Mutating an antibody against a dinoflagellate sulfhydryl oxidase

The target was a sulfhydryl oxidase from Dinophyceae, possibly a single domain of it: MASLAETNETKDICGAQWLLLWSTAAYAPENPSKDDKVALDIFFNKFQDLCRHGPYAQGYSNALRDHGPAPTSSRRELMLWLCMAENRCRTTAGLATIRCRYSDLMSRWRYADGYL

The starting antibody Fv, numbered sequentially along each chain, was: VH: DVQLQESGPSLVKPSQTLSLTCSVTGDSITNYSWSWIRKFPGNRLEYMGYVGLAGSADYNPSLKSRISITRDTSKNQYYLDLNSVTTEDTATYYCANLARDYWGQGTLVTVSA VL: DIVLTQSPATLSVTPGNSVSLSCRASQSISNKLHWYQQKSHESPRLLIKFATELESGIPSRFSGSGSGTDFTLSINSVETEDFGMYFCQQRFSSLGTFGGGTKLEIK

Predicted starting complex, target first:
């Protein structure tokens, strides 16, 4: 399929990293179990910025500094935290912020149940 | 500049509920997570829990059955309720934003008959 | 639960000498370790964030090192205003924990 070759041709490392962050948050359990919270803490709070150029360079690490560790009490808290983290990066880069409304974020980052 | 101020009773009887208010000025509480920390007479600090951006909270497991942290965004305040207190809950209570290093001045609450 | 063990519990030092304070975590916390100072009748004050980064306004005689499980706060040439309590805190998880503290006192 031509789409598989296209998915392997990313030129935006920061975009790919943020896509991973957003998709992982959007597919987290609505009410994480104790084990889910451990896994989410490890993923979101050990995450390392690998992108060094462009408007989001080191952006995730800087967002952790400004807002503290990602909360794991619910998917809603995690998604809103990540939105605030992205807005911190956008402000630093001189870009307009986005609206942090949970329903809008879920519509953007999570397919409706049964999509696949 | 952001300021935090604890308020509430300094003396609480055993078995009652300890209720404290943190008043925040200089920023909206909806922009951050906000914590309660306490310091016992032996100089030990305990992280009690937080209330998040969406108003949900999470708590130190040792306190889970007794603690509630809530907020009122219209008053720009957040609250601590600790139920069924004993003399072991005597401590100085701080409200804080740990990411920004904002702390209240602390309030001593003594639990005694 | 992530447990932080600070040692020693008390450290006596003559002003002008240098000291090191230890914090050990029960599991790896990457660089998510912060150091606080608390003097009598004051709120805690952040000294070092993310294991090694000096907070703005903190004197350069303070420094932090380590990652993973073993962390050190160093004070080069201790001054009289440095006496008090020192705490490490992890914020690897959203429910942070504090170490038991080290009391720095005059010898």

All structures and binding effects described here were predicted by computer, and none was measured.

The first mutant, heavy-chain N31F/Y32W, was predicted to destabilize the complex severely. In CDR-H1, Asn31 had grazed target His67 and Met84, while Tyr32 had packed against His67. The larger rings may have crowded this helical patch, but the mutant could not be reliably placed on the target.

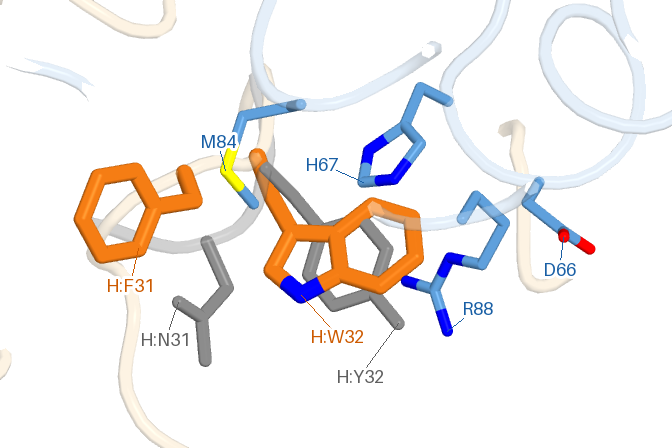
Heavy-chain N31F/Y32W overlaid on the earlier pose near target His67 and Met84, with old side chains gray, new ones orange and target residues blue. In every panel, a dashed line is a polar contact in that particular model; only those that persist from model to model count as bonds in the text.

Heavy-chain N31L/Y50L was also predicted to be strongly destabilizing, with no dependable binding geometry. Tyr50 in CDR-H2 had rested on target Pro71. Aromatic rings stack well on proline, so leucine may have been a poor substitute, though Asn31 changed too.

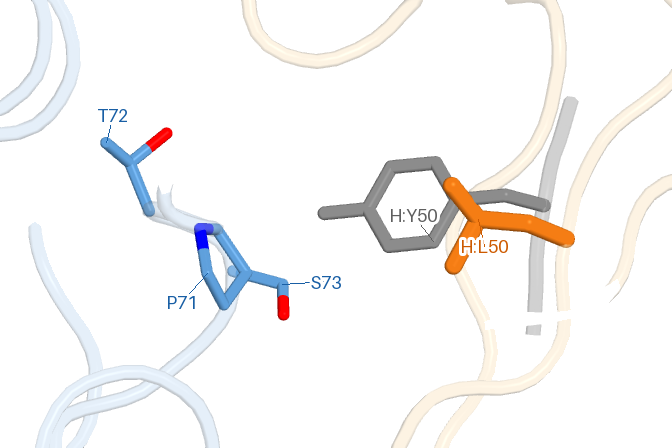
Heavy-chain Y50L beside target Pro71, Thr72 and Ser73.

Pairing heavy-chain L53H with light-chain S94E brought a large predicted loss of stability. Leu53 had packed on target Trp81 and Met84, a greasy surface that probably suited it better than polar histidine, while Ser94 had only brushed the target. With the new pose uncertain, neither mutation could be singled out.

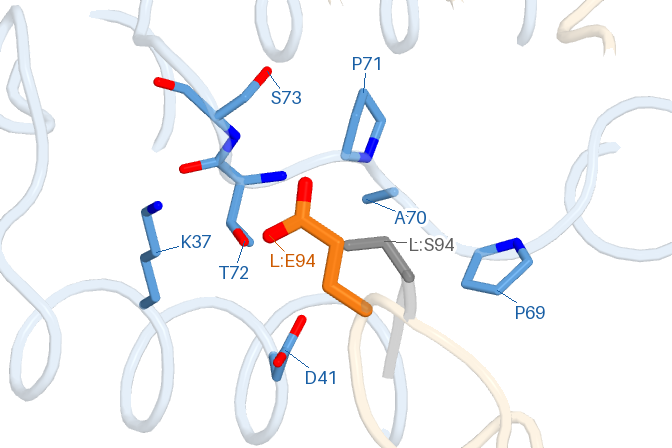
Light-chain S94E overlaid on the earlier pose near target Lys37, Asp41 and Pro69 through Ser73.

Heavy-chain N31E/G55N was predicted to destabilize the complex sharply and gave no convincing pose. The backbone of Gly55 had hydrogen-bonded to target Glu77, and replacing such a flexible residue may have distorted CDR-H2. Glutamate also brought a charge to a position beside nonpolar target Met84.

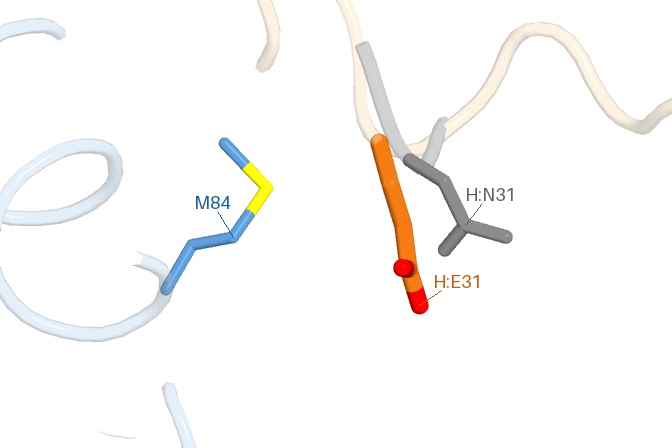
Heavy-chain N31E beside target Met84.

On its own, heavy-chain Y32W was enough for severe predicted destabilization. No trustworthy pose emerged, but the result suggested that tyrosine's place against target His67 could not accommodate the broader indole ring.

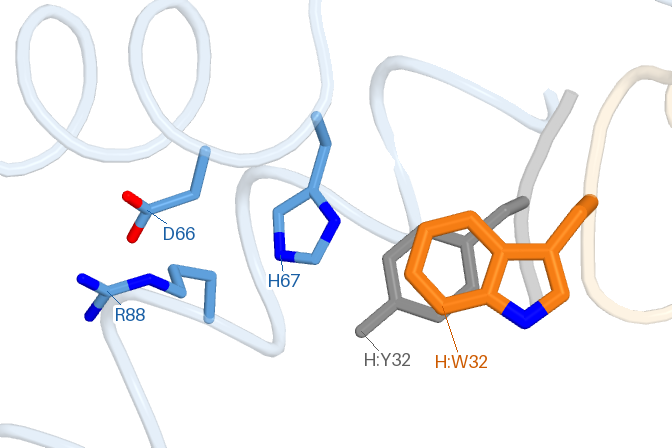
Heavy-chain Y32W with target Asp66, His67 and Arg88.

With heavy-chain S56H/A57N, the complex was predicted to be far less stable, and its geometry was unresolved. Ser56 had packed on target Glu77 and bonded to it through the backbone, while Ala57 had skimmed target Ser73. Larger residues may not have fitted along this close approach.

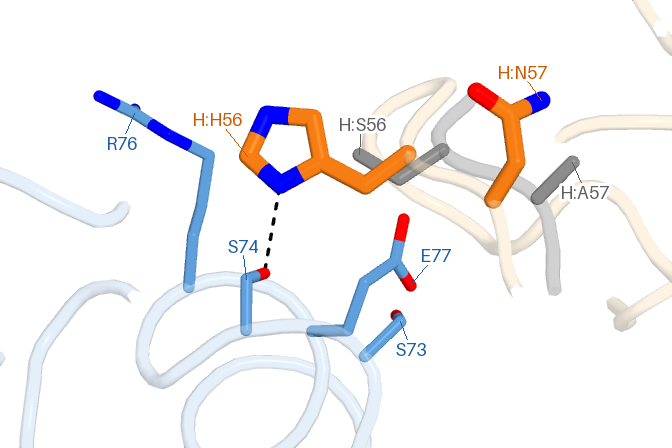
Heavy-chain S56H/A57N near target Ser73, Arg76 and Glu77.

Light-chain S30Y/F50L was predicted to destabilize the complex heavily, again without a reliable pose. Ser30 had made no lasting contact, but Phe50 in CDR-L2 had lain against target Arg65. Losing a flat ring beside arginine was one plausible cost, and the added bulk at position 30 another.

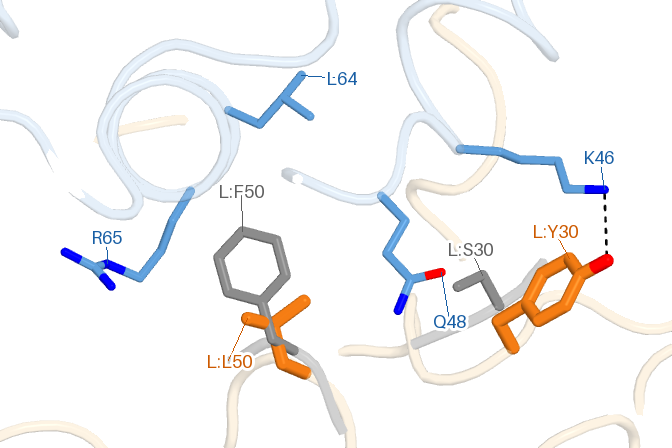
Light-chain S30Y/F50L near target Lys46, Leu64 and Arg65.

Light-chain K32R/S93L was predicted to stabilize the complex and became the baseline. In CDR-L1, Lys32 had hardly reached target Asn45, whereas Arg32 formed a salt bridge with target Asp41. In CDR-L3, Ser93 had packed only on Asp41, while Leu93 also covered Lys37 and Val38 of the same target helix. Charge pairing and wider nonpolar packing could each have helped, apparently outweighing the lost contact between light-chain Phe92 and target Ile42.

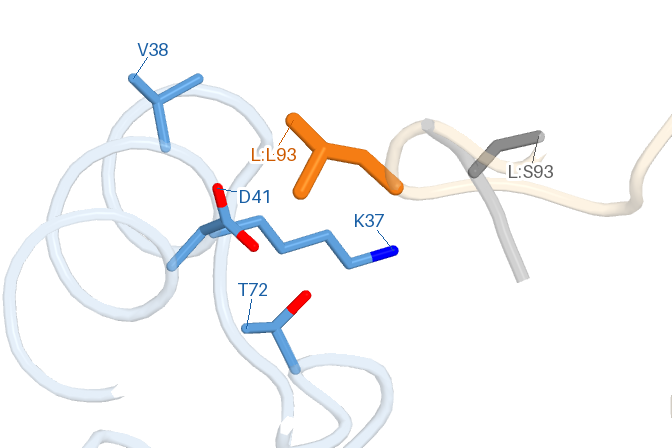
Light-chain S93L with target Lys37, Val38, Asp41 and Thr72, the old binder overlaid on the new pose.

Adding light-chain S94D was predicted to stabilize the complex further, and it was carried forward. Ser94 had lacked a steady partner, but aspartate formed a salt bridge with target Lys37, the likely source of the gain. Elsewhere, light-chain Arg32 and Phe50 settled onto target Pro69, and heavy-chain Asn31 gained a backbone hydrogen bond with target His67. An acid was evidently acceptable here, which cast more suspicion on L53H in the earlier pairing with S94E, although glutamate is longer and the baseline had changed.

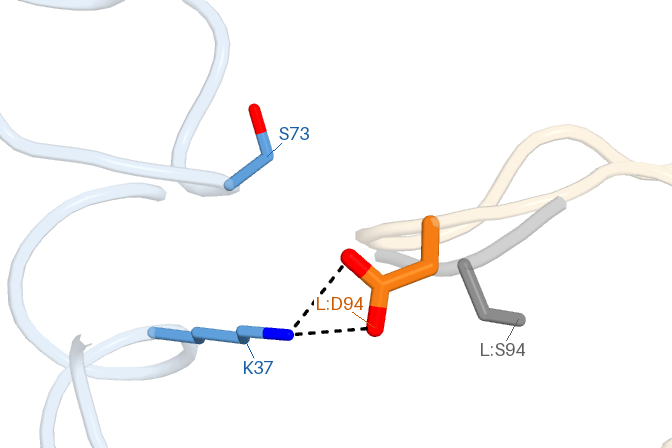
Light-chain S94D with target Lys37 and Ser73.

Light-chain G96Y left predicted stability essentially unchanged and was not adopted. Neither residue at this CDR-L3 position held a contact with the target. Shifts elsewhere may have cancelled out: heavy-chain Arg100 gained a salt bridge with target Asp66, for example, while heavy-chain Leu53 slipped off target Met84.

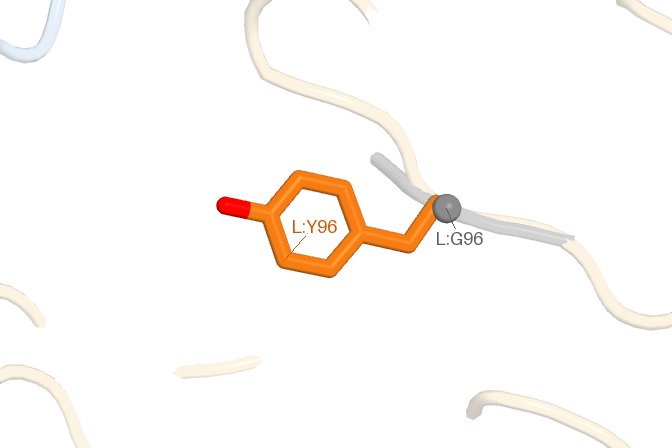
Light-chain G96Y, with no target residue close enough to draw.

Heavy-chain T30F together with light-chain G96Y was predicted to stabilize the complex, and both entered the baseline. Neither position contacted the target steadily before or after. Light-chain Asp94 gained packing on target Ser73, while heavy-chain Leu53 lost target Leu80 and Met84, so the contacts did not explain the gain. Since G96Y alone had been neutral, Phe30 in CDR-H1 probably contributed, either independently or with Tyr96.

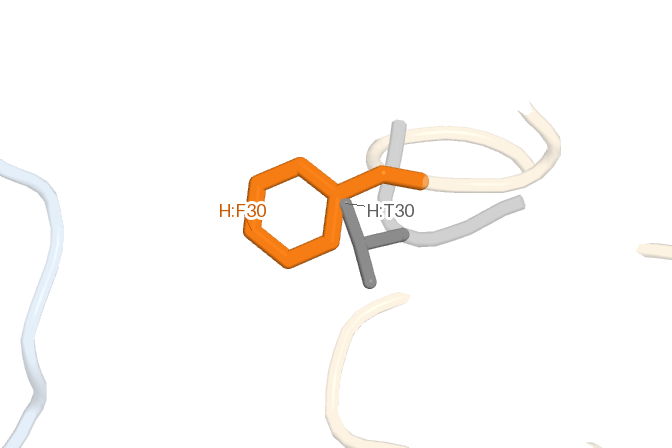
Heavy-chain T30F, with no target residue near enough to show.

Heavy-chain Y32W/A57R caused a steep predicted drop in stability and could not be placed with confidence. Ala57 had no steady contact to lose. Tryptophan again displaced the tyrosine against target His67, which may have been sufficient, leaving the arginine's effect unknown.

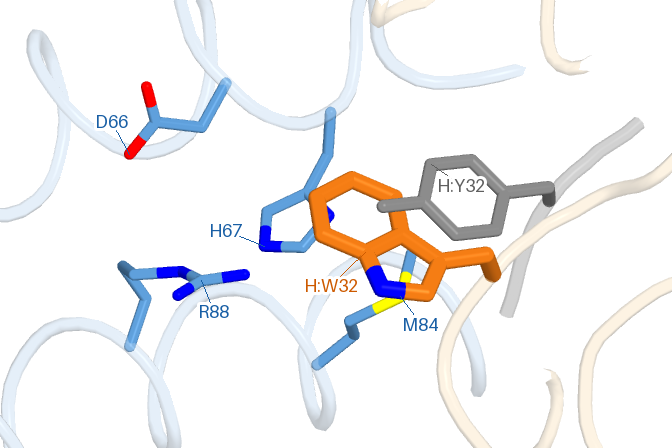
Heavy-chain Y32W near target Asp66, His67, Met84 and Arg88.

Combining heavy-chain Y32W with light-chain R91N was predicted to destabilize the complex greatly. Trp32 still packed on target His67, but heavy-chain Asn31 and Ala99 lost their contacts with that histidine, and heavy-chain Ser56 lost its hydrogen bond to target Glu77. This fitted the idea of a large ring dislodging its neighbours. Asn91 merely grazed target Pro69, where Arg91 had no steady contact in this baseline.

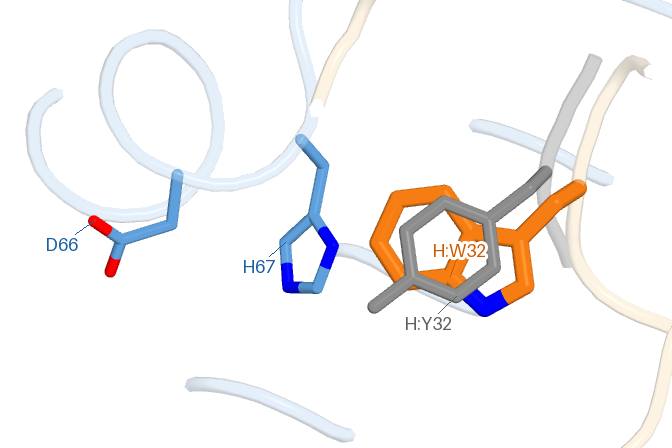
Heavy-chain Y32W beside target Asp66 and His67.

A large destabilization was predicted for heavy-chain S56G with light-chain K49Q. Ser56 had hydrogen-bonded to target Glu77, which glycine, lacking a hydroxyl, scarcely touched. Framework position 49 made no steady contact either way, but its light-chain neighbour Phe50 left target Pro69. Either loss could have mattered.

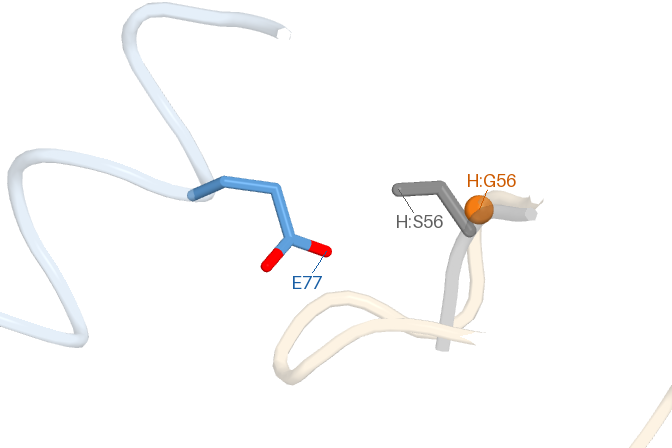
Heavy-chain S56G beside target Glu77.

Light-chain R91N alone was predicted to destabilize the complex, though less than it had with Y32W. Asn91 only brushed target Pro69, and light-chain Phe50 lost its packing there. New contacts, including a salt bridge from heavy-chain Arg100 to target Asp66, did not compensate. Arg91 may have supported the surrounding loops without holding the target itself.

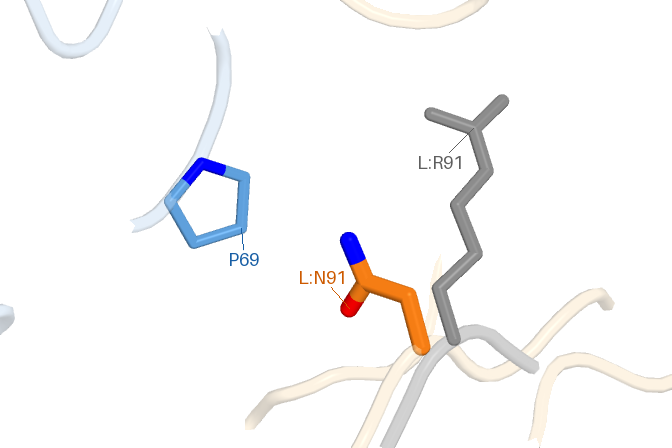
Light-chain R91N beside target Pro69.

The best design carried heavy-chain T30F and light-chain K32R/S93L/S94D/G96Y. It was predicted to form a much more stable complex than the starting antibody, with moderate confidence in the modelled interface.

Its sequence was: VH: DVQLQESGPSLVKPSQTLSLTCSVTGDSIFNYSWSWIRKFPGNRLEYMGYVGLAGSADYNPSLKSRISITRDTSKNQYYLDLNSVTTEDTATYYCANLARDYWGQGTLVTVSA VL: DIVLTQSPATLSVTPGNSVSLSCRASQSISNRLHWYQQKSHESPRLLIKFATELESGIPSRFSGSGSGTDFTLSINSVETEDFGMYFCQQRFLDLYTFGGGTKLEIK

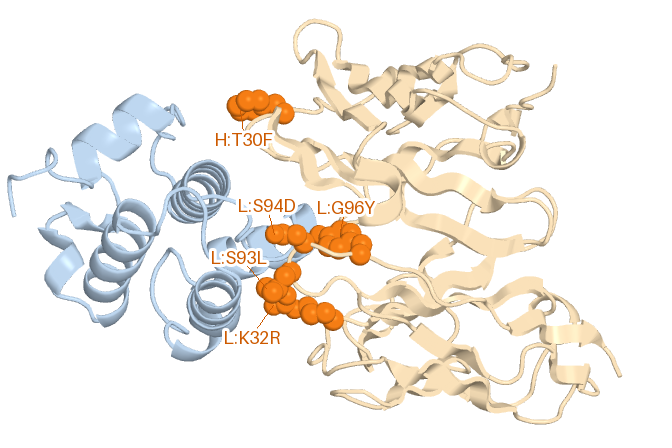
The final complex, with the target pale blue, the binder pale orange and the mutated side chains as orange spheres.

For this target, the predictions favored a light chain matched to the helix bearing Lys37, Val38 and Asp41: arginine at 32 for the acid, aspartate at 94 for the lysine, and leucine at 93 for nonpolar packing. They also favored keeping light-chain Arg91 and the Phe50 ring on target Pro69. In the heavy chain, Asn31, Tyr32 and Ala99 held target His67, while Leu53, small Ala54 and polar Ser56 gripped target Glu77, with the leucine also covering Trp81. Heavy-chain Phe30 and light-chain Tyr96 were favored as a pair for unclear reasons. The clearest things to avoid were tryptophan at heavy-chain 32 and asparagine at light-chain 91. Mutations at heavy-chain 31 or along CDR-H2 also looked risky, although each was tested only alongside another.